The target is a DUF6455 domain-containing protein from Stappiaceae, and the sequence used here may be a single domain of it. Its binding site is mostly helical, with a few loop residues, and the binder is an antibody Fv.

Target sequence: MSWMDRLNERAELMGRMMSAIGAVNKPNAGFSGANDLRVAATRCLSCGHTKQCREWLDAHPEGAAHAPAICPNANLFKEWTRYG

Starting Fv: VH: QVQLVQSGAEVKKPGASVKVSCKGSGYTFEYYQIHWVRQAPGQRLEWIGEIDPDEGETKYNQKFKGRVTLTVDISASTAYMELSSLRSEDTAVYYCARYDYDGESLNPIWGQGTLVTVSS VL: DVVMTQSPLSLPVTPGEPASISCRSSQSLVTNYDVDLLNWYLQKPGQSPQLLIYGASLRASGVPDRFSGSGSGTDFTLKISRVEAEDVGVYYCMQGLHETWTFGQGTKVEIK

Here is the predicted structure of the unmutated complex.
């Protein structure tokens, strides 16, 4: 598996997680949103839980209110969620 | 408590093989990748490869030219690294590591290291 | 192959003084999210490596705030604002982006 395949897989998992919990960027003051996305991506690219992440996502096709506790972005993504 | 405990030191002759074990405890073994890294005396750390225990998927550093084999025994929660056709340059401390988060902060767990000495 | 080059390779320090270690990558470590997959490790004498910094600038769990990382692309720096006796050992940079992990040569930090 090439390094680009690894990047694409991790980006896919992050996108699936954000979509599953309704974590979308909302307007916020200043630069914090862009920096937070960089932090979130860094955590996903370095994450060792990819199998558990994929299994959780596969088990939640209709979505969930919160990311699983083992997700290093769970708290950060909570700040990005929308109700409903 | 999450731990990785490695097998003891080995002394081998050139041309032999060595198999180092890495037993995980305190977590669900099959959900987390295990990386292997070595360090020859006075040399930099060198990545050997990784294994995903779920289906035994592996990735290797090409430097080892197919001399390394990574395996797992899920029922024993143990990963293995076998290095064949040993050379004196393979004398090193071999580490296993689980690269993982503790909450929001990255906190890798390393085995204690296994010294492999290759000498005639 | 990605080559990681550290400077200096040996760094004698006086306790309480700052220290700075450079790392250069032969290929860019920037990703699509403007993230640099560059880690810093400390290996104290007789111990397994210990992660200090990941993503170029994020501190690992339990790492004191006197350690900071910076840089982007190919040029990275680890700074220790005030060196303590427990900080002696060999510091390695590592890239984890380009197919394999690749470590720098190491910088031996010791009290002079």

All structures and binding outcomes here are computed predictions, not experimental measurements. Numbering runs sequentially along each chain, without an antibody numbering scheme, and binder residues are always marked heavy or light.

In the starting model, the light chain covers target W3 to M14 and R38 to L45. The heavy chain mainly meets target R43 to E55, along with P72 and N75. Each variant is made from, and compared with, the best design so far, called the current lead.

## Variant 1: heavy Y101E and light G55M

Combining heavy Y101E with light G55M is expected to hurt binding greatly. In the starting design, heavy Y101 in CDR-H3 lies against target R43, S46, C47 and P72, while light G55 grazes target T42. The variant cannot be placed reliably on the target. Losing the ring and crowding the glycine's position are both plausible causes.

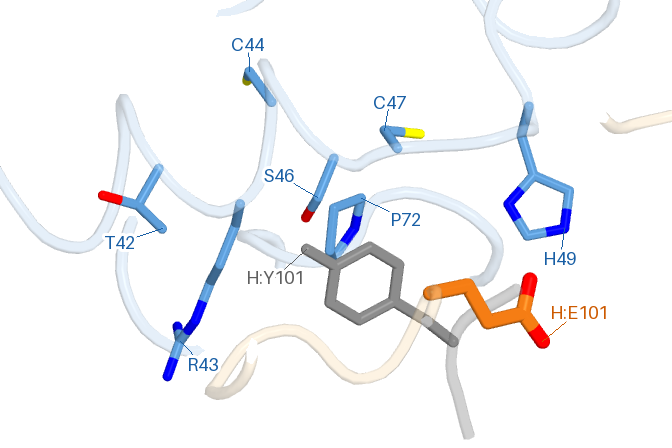
Heavy Y101E is shown with the old side chain in gray, the new one in orange, and target residues including R43, S46, C47 and P72 in blue. Here and below, any dashes link polar atoms that lie close in one sampled model; the description keeps to bonds found in a majority of the models.

## Variant 2: heavy Y101F

Heavy Y101F is expected to help. Phenylalanine keeps the packing against target R43, S46, C47 and P72 but gives up a hydrogen bond to the R43 backbone. The ring appears to be the useful part, and the hydroxyl's bond may not repay the cost of taking it out of water. This variant becomes the current lead.

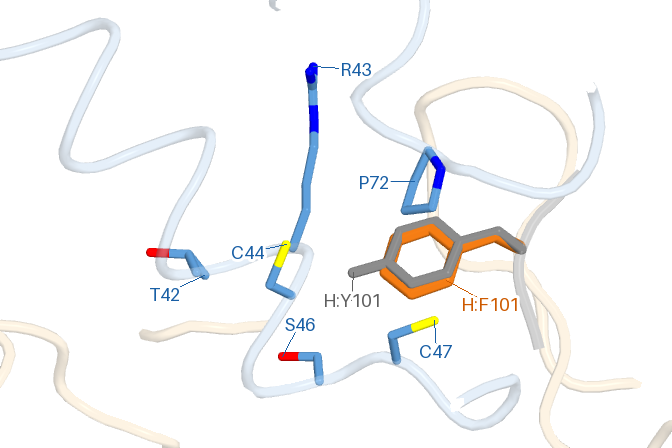
Heavy Y101F is shown among target R43, S46, C47 and P72.

## Variant 3: heavy D54Q and light H98Y

Together, heavy D54Q and light H98Y are expected to help. Heavy D54 forms a salt bridge with target K51 but also sits near the negative target E55. Neutral glutamine only brushes both, perhaps relieving repulsion at the price of the bridge. Light Y98 rests on target W3, as the histidine does.

Elsewhere, light S57 gains a hydrogen bond to target R38, and heavy E50 loses its salt bridge with target R6. Neither mutation can be credited alone, and both enter the current lead.

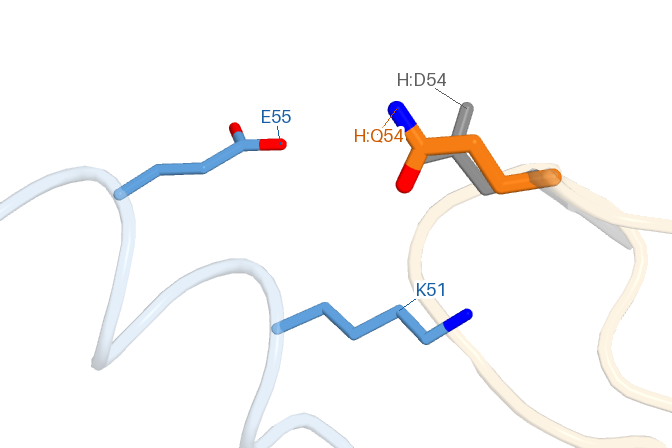
Heavy D54Q is shown beside target K51 and E55.

## Variant 4: heavy E55Q

Heavy E55Q is expected to hurt. Glutamine packs against target K51, which the glutamate hardly reaches, and light E99 gains a hydrogen bond to the backbone of target W3. These added contacts do not explain the result, though weaker long-range attraction to the lysine might. The glutamate stays.

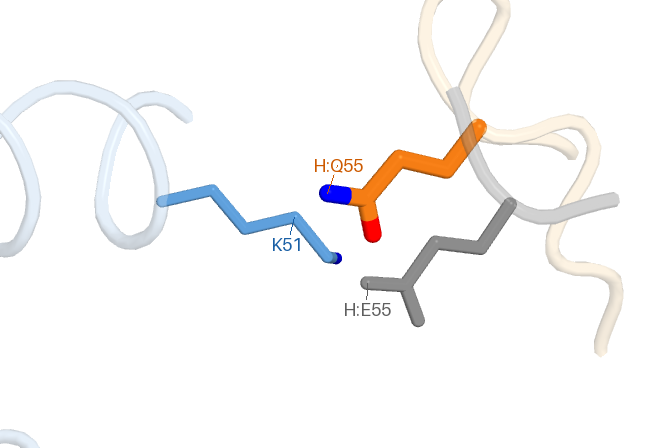
Heavy E55Q is shown next to target K51.

## Variant 5: heavy F101I and light Y54A

Pairing heavy F101I with light Y54A is expected to hurt severely. Two rings go at once: heavy F101 from the patch around target C47 and P72, and the framework residue light Y54 from target T42. No dependable model of the complex emerges. Branched isoleucine and small alanine probably cannot replace those flat surfaces, but their separate costs are unknown.

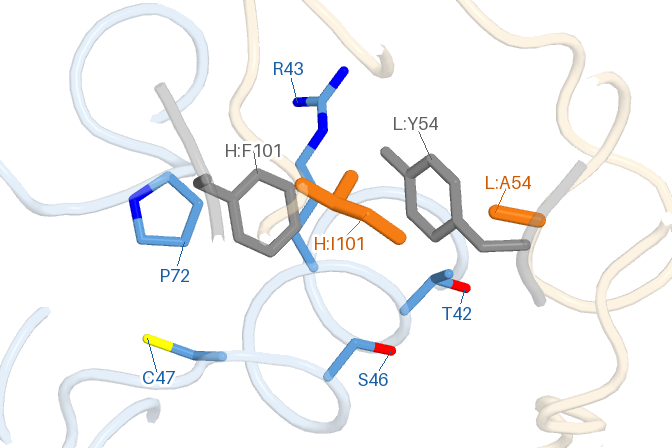
Heavy F101I and light Y54A are shown with target T42, R43, S46, C47 and P72.

## Variant 6: heavy Y32L and light T31V

Heavy Y32L with light T31V is expected to hurt a great deal. Leucine still contacts target H49, and valine keeps target L7 while adding L45. The losses lie elsewhere: heavy D52 no longer packs against target K51, and heavy D100 loses its packing on target G48 and its hydrogen bond to that residue's backbone. The pair may disturb how the heavy chain sits on this loop.

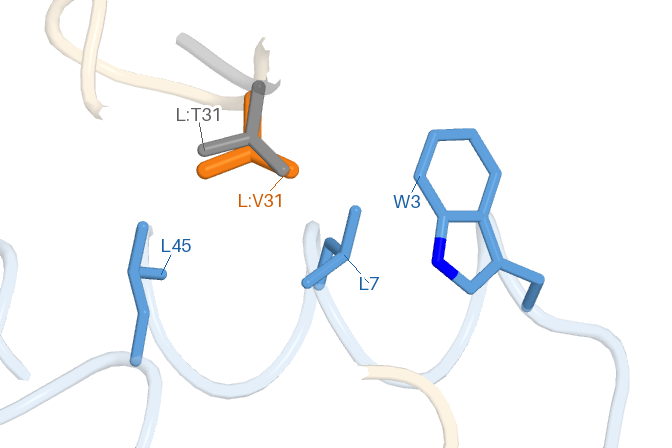
Light T31V is shown near target W3, L7 and L45.

## Variant 7: heavy Y31E and heavy F101Y

Introducing heavy Y31E and heavy F101Y is expected to hurt greatly. In the current lead, heavy Y31 leans on target Q52 and heavy F101 covers the patch around target C47. The variant's placement is too uncertain to give new contacts. Restoring tyrosine undoes variant 2, but the starting design forms a modelled interface with that tyrosine, so heavy Y31E or the combination probably contributes.

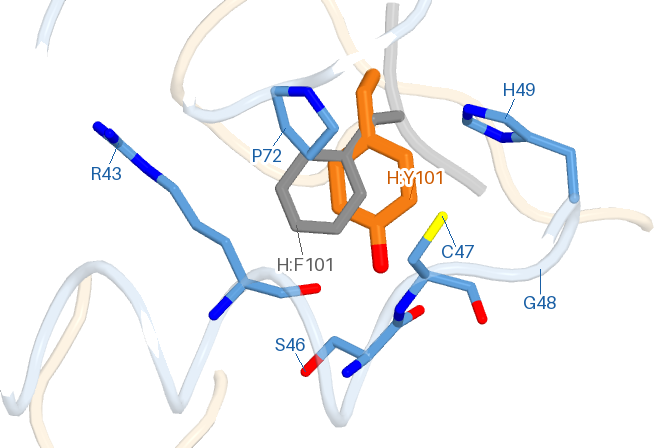
Heavy F101Y is shown near target R43, S46, C47 and P72, with the variant overlaid on the earlier design's pose.

## Variant 8: light T31P and light D34I

Light T31P and light D34I are jointly expected to hurt by a wide margin. Proline keeps target L7 and adds W3, while isoleucine packs against target R38, which the aspartate only skims. Heavy D52 loses its packing on target K51. The local contacts leave so large a setback unexplained, though proline could strain CDR-L1 and isoleucine removes a negative charge near an arginine.

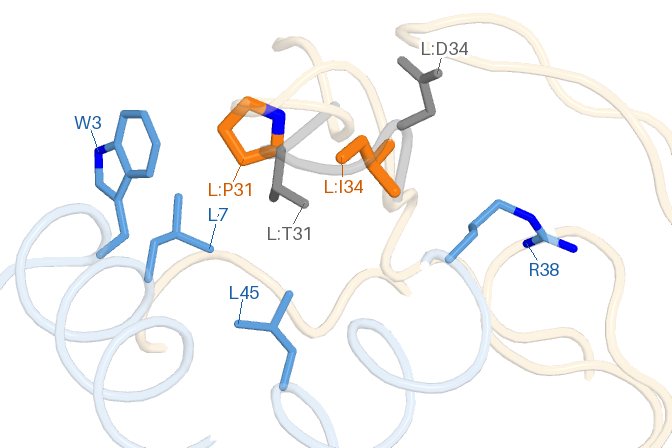
Light T31P and light D34I are shown with target W3, L7, R38 and L45.

## Variant 9: light G55L

On its own, light G55L is expected to hurt severely. The glycine makes only glancing contact with target R38 and T42, yet with leucine the model finds no convincing bound arrangement. There may be no room for a large side chain, or CDR-L2 may need glycine's backbone freedom. Either reading also fits the methionine in variant 1.

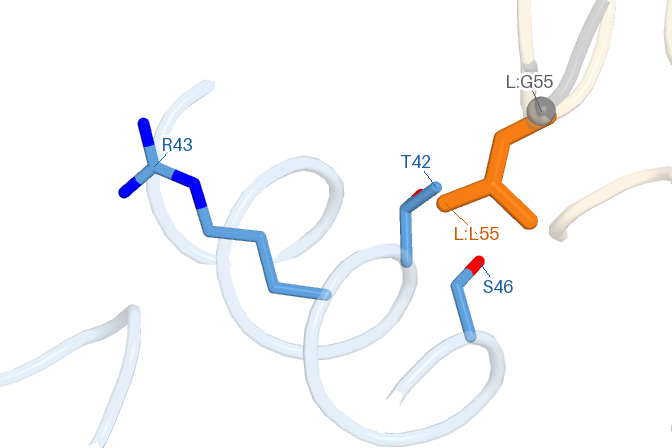
Light G55L is shown near target T42, R43 and S46, with the variant superimposed on the earlier design's pose.

## Variant 10: light Y98F and light E99M

Light Y98F plus light E99M is expected to make little difference. Phenylalanine stays against target W3, suggesting that the tyrosine's hydroxyl is dispensable. Methionine packs against target S2, W3 and R6, whereas the glutamate only brushes the target's first three residues. The added contact brings no clear net gain, so the current lead is unchanged.

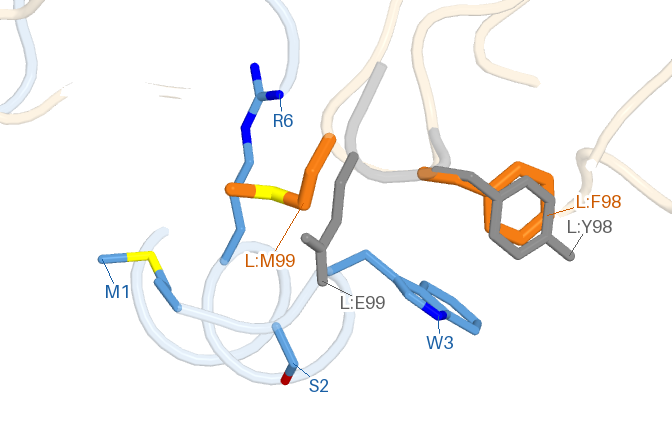
Light Y98F and light E99M are shown beside target M1, S2, W3 and R6.

## Variant 11: heavy F101Q and light Y54T

The combination of heavy F101Q and light Y54T is expected to hurt greatly. The rings that cover target T42, R43, S46, C47 and P72 give way to polar side chains, and no trustworthy complex results. With variant 5, this suggests that at least one of the two rings is needed, since neither an aliphatic nor a polar pair replaces them.

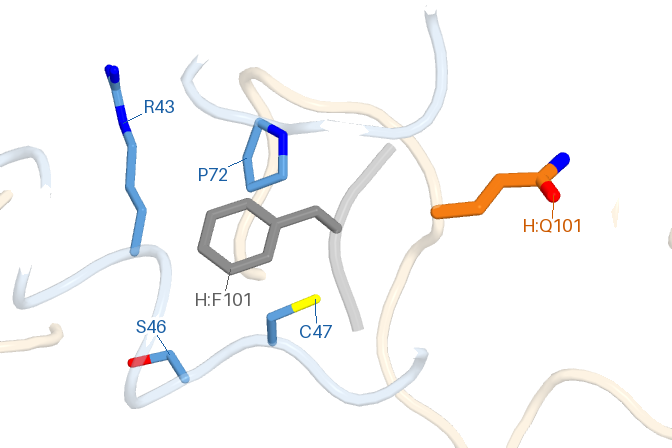
Heavy F101Q is shown with target R43, S46, C47 and P72, with the variant placed in the earlier design's pose.

## Variant 12: heavy Y31D and light L58R

Heavy Y31D alongside light L58R is expected to hurt badly. Aspartate keeps the contact with target Q52. Arginine keeps target T42 and adds V39, but brings a positive charge close to target R43, making repulsion a plausible cause. Heavy D52 also loses its packing and salt bridge with target K51, and light V35 loses target A41.

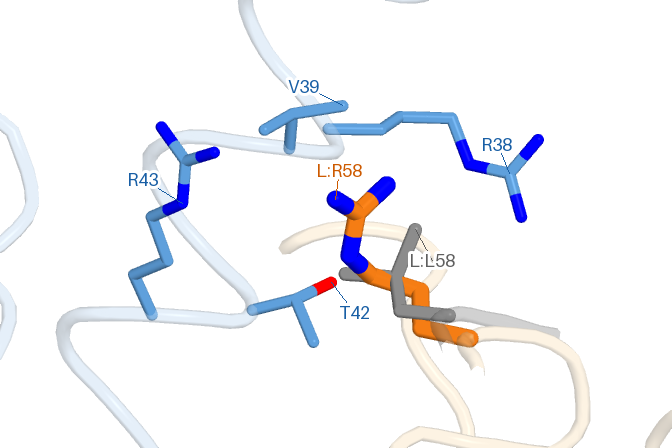
Light L58R is shown among target R38, V39, T42 and R43.

## Variant 13: heavy Y31D and light G96S

With light G96S as its partner, heavy Y31D is expected to leave binding about the same. Heavy D31 stays against target Q52 and adds a hydrogen bond to it through its own backbone. Light S96 loses the glycine's backbone hydrogen bond to target R6, and heavy D52 no longer packs against target K51.

Since aspartate is tolerated here, light L58R is the likelier cause of the result in variant 12, although neither mutation is tested alone. The current lead stands.

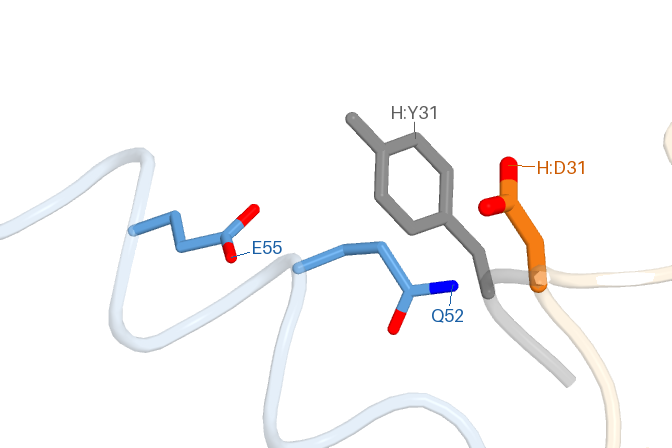
Heavy Y31D is shown beside target Q52 and E55.

## Variant 14: heavy D100Y and light V35A

Heavy D100Y with light V35A is expected to hurt severely. Heavy D100 nestles against target G48 and H49, hydrogen bonding to both backbones and to the histidine side chain. Light V35 sits against target A41, T42 and L45. The variant has no reliable placement. Tyrosine may break the polar network and alanine may leave a gap, but these effects cannot be separated.

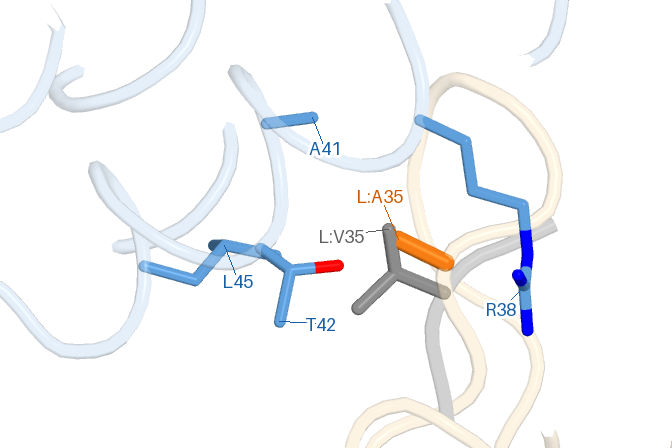
Light V35A is shown with target R38, A41, T42 and L45.

## Variant 15: heavy E104Y and light N32M

Taken together, heavy E104Y and light N32M are expected to hurt greatly. Both original residues have little contact in the current lead. Tyrosine now packs against target R43, N75 and L76, and its backbone hydrogen bonds to R43. Methionine reaches target L7, R10, A11, A41 and L45.

Heavy Y31 gains a backbone hydrogen bond to target H49, but heavy D100 loses its bond to target G48, and heavy D52 parts from target K51. The added bulk may shift the Fv away from a better fit.

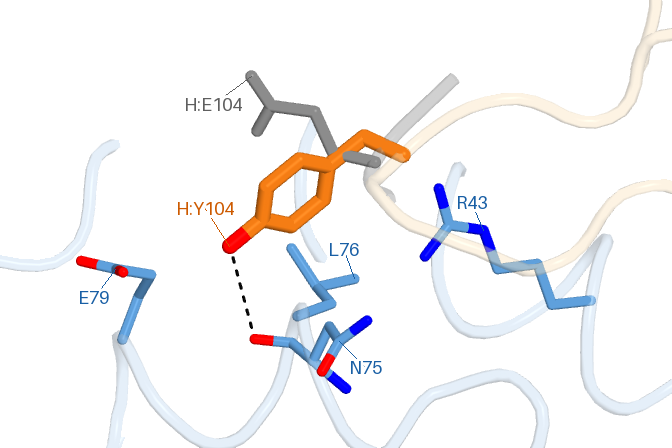
Heavy E104Y is shown near target R43, N75, L76 and E79, with the old binder overlaid on the new pose.

## Variant 16: heavy Q54G and light E99D

Heavy Q54G combined with light E99D is expected to help. Glycine only grazes target K51. Where the glutamate makes faint contact, the shorter aspartate hydrogen bonds to target S2 and the backbone of W3, and also packs against W3. Aspartate often suits the exposed backbone at the start of a helix, which may apply here.

Heavy Q33 gains packing and a backbone-to-backbone hydrogen bond with target G48, while light S57 loses its bond to target R38. Heavy D52 loses its packing and salt bridge with target K51, so that loss alone is unlikely to explain earlier setbacks. Both mutations enter the current lead, with their individual shares unknown.

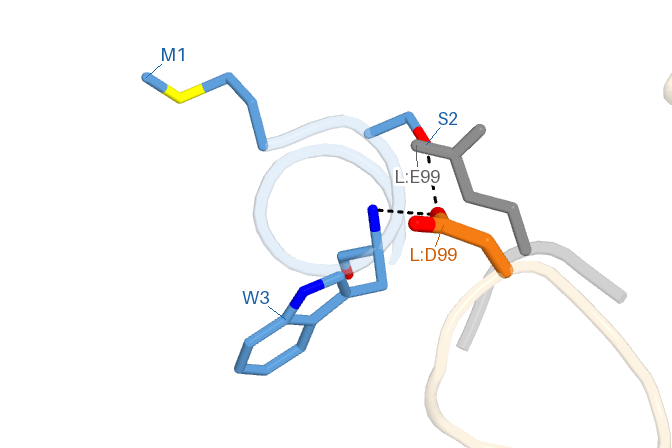
Light E99D is shown beside target M1, S2 and W3.

## Variant 17: light L97Q

Light L97Q is expected to hurt. Leucine lies against target W3 and L7, and its backbone hydrogen bonds to target R6. Glutamine keeps only W3. Light Y33 also trades target M14 and A41 for L7 and a hydrogen bond to N8, and light V35 loses target R38. A polar amide seems to suit this hydrophobic patch less well, and the leucine stays.

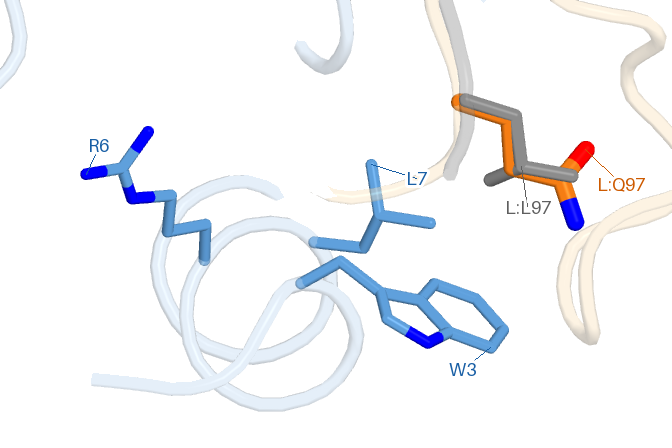
Light L97Q is shown with target W3, R6 and L7.

## What the predictions favor

The best design overall is variant 16, which is predicted to bind far better than the start and has a confidently modelled interface. Its net mutations are heavy D54G, heavy Y101F, light H98Y and light E99D.

Final Fv: VH: QVQLVQSGAEVKKPGASVKVSCKGSGYTFEYYQIHWVRQAPGQRLEWIGEIDPGEGETKYNQKFKGRVTLTVDISASTAYMELSSLRSEDTAVYYCARYDFDGESLNPIWGQGTLVTVSS VL: DVVMTQSPLSLPVTPGEPASISCRSSQSLVTNYDVDLLNWYLQKPGQSPQLLIYGASLRASGVPDRFSGSGSGTDFTLKISRVEAEDVGVYYCMQGLYDTWTFGQGTKVEIK

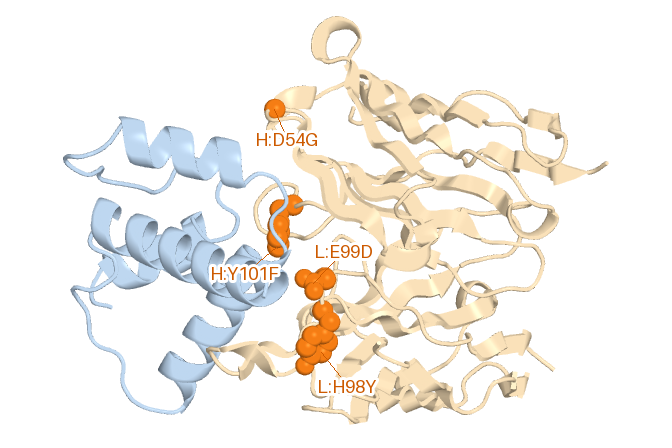
The final complex is shown with the target in pale blue, the binder in pale orange, and side chains that differ from the start as orange spheres.

On the heavy chain, the predictions favor an aromatic ring at position 101 against target R43, S46, C47 and P72, with phenylalanine preferred to tyrosine. Heavy D100 and Q33 supply hydrogen bonds to the target loop at G48 and H49, with heavy Y32 packed alongside. An uncharged residue appears to suit heavy 54, though the evidence comes only from paired mutations.

On the light chain, they favor leucine at position 97 over target W3 and L7, and glycine at position 55. Paired mutations also support an aromatic residue at light 98, a short hydrogen bond acceptor at light 99, and keeping light V35, Y54 and L58 as a largely nonpolar surface around target T42.

The predictions argue against bulk at light 55, a polar replacement at light 97, removing the rings at heavy 101 and light 54 together, and probably a positive charge at light 58 near target R43. Extra packing alone is a poor guide, especially when it comes at the expense of hydrogen bonds to the target loop.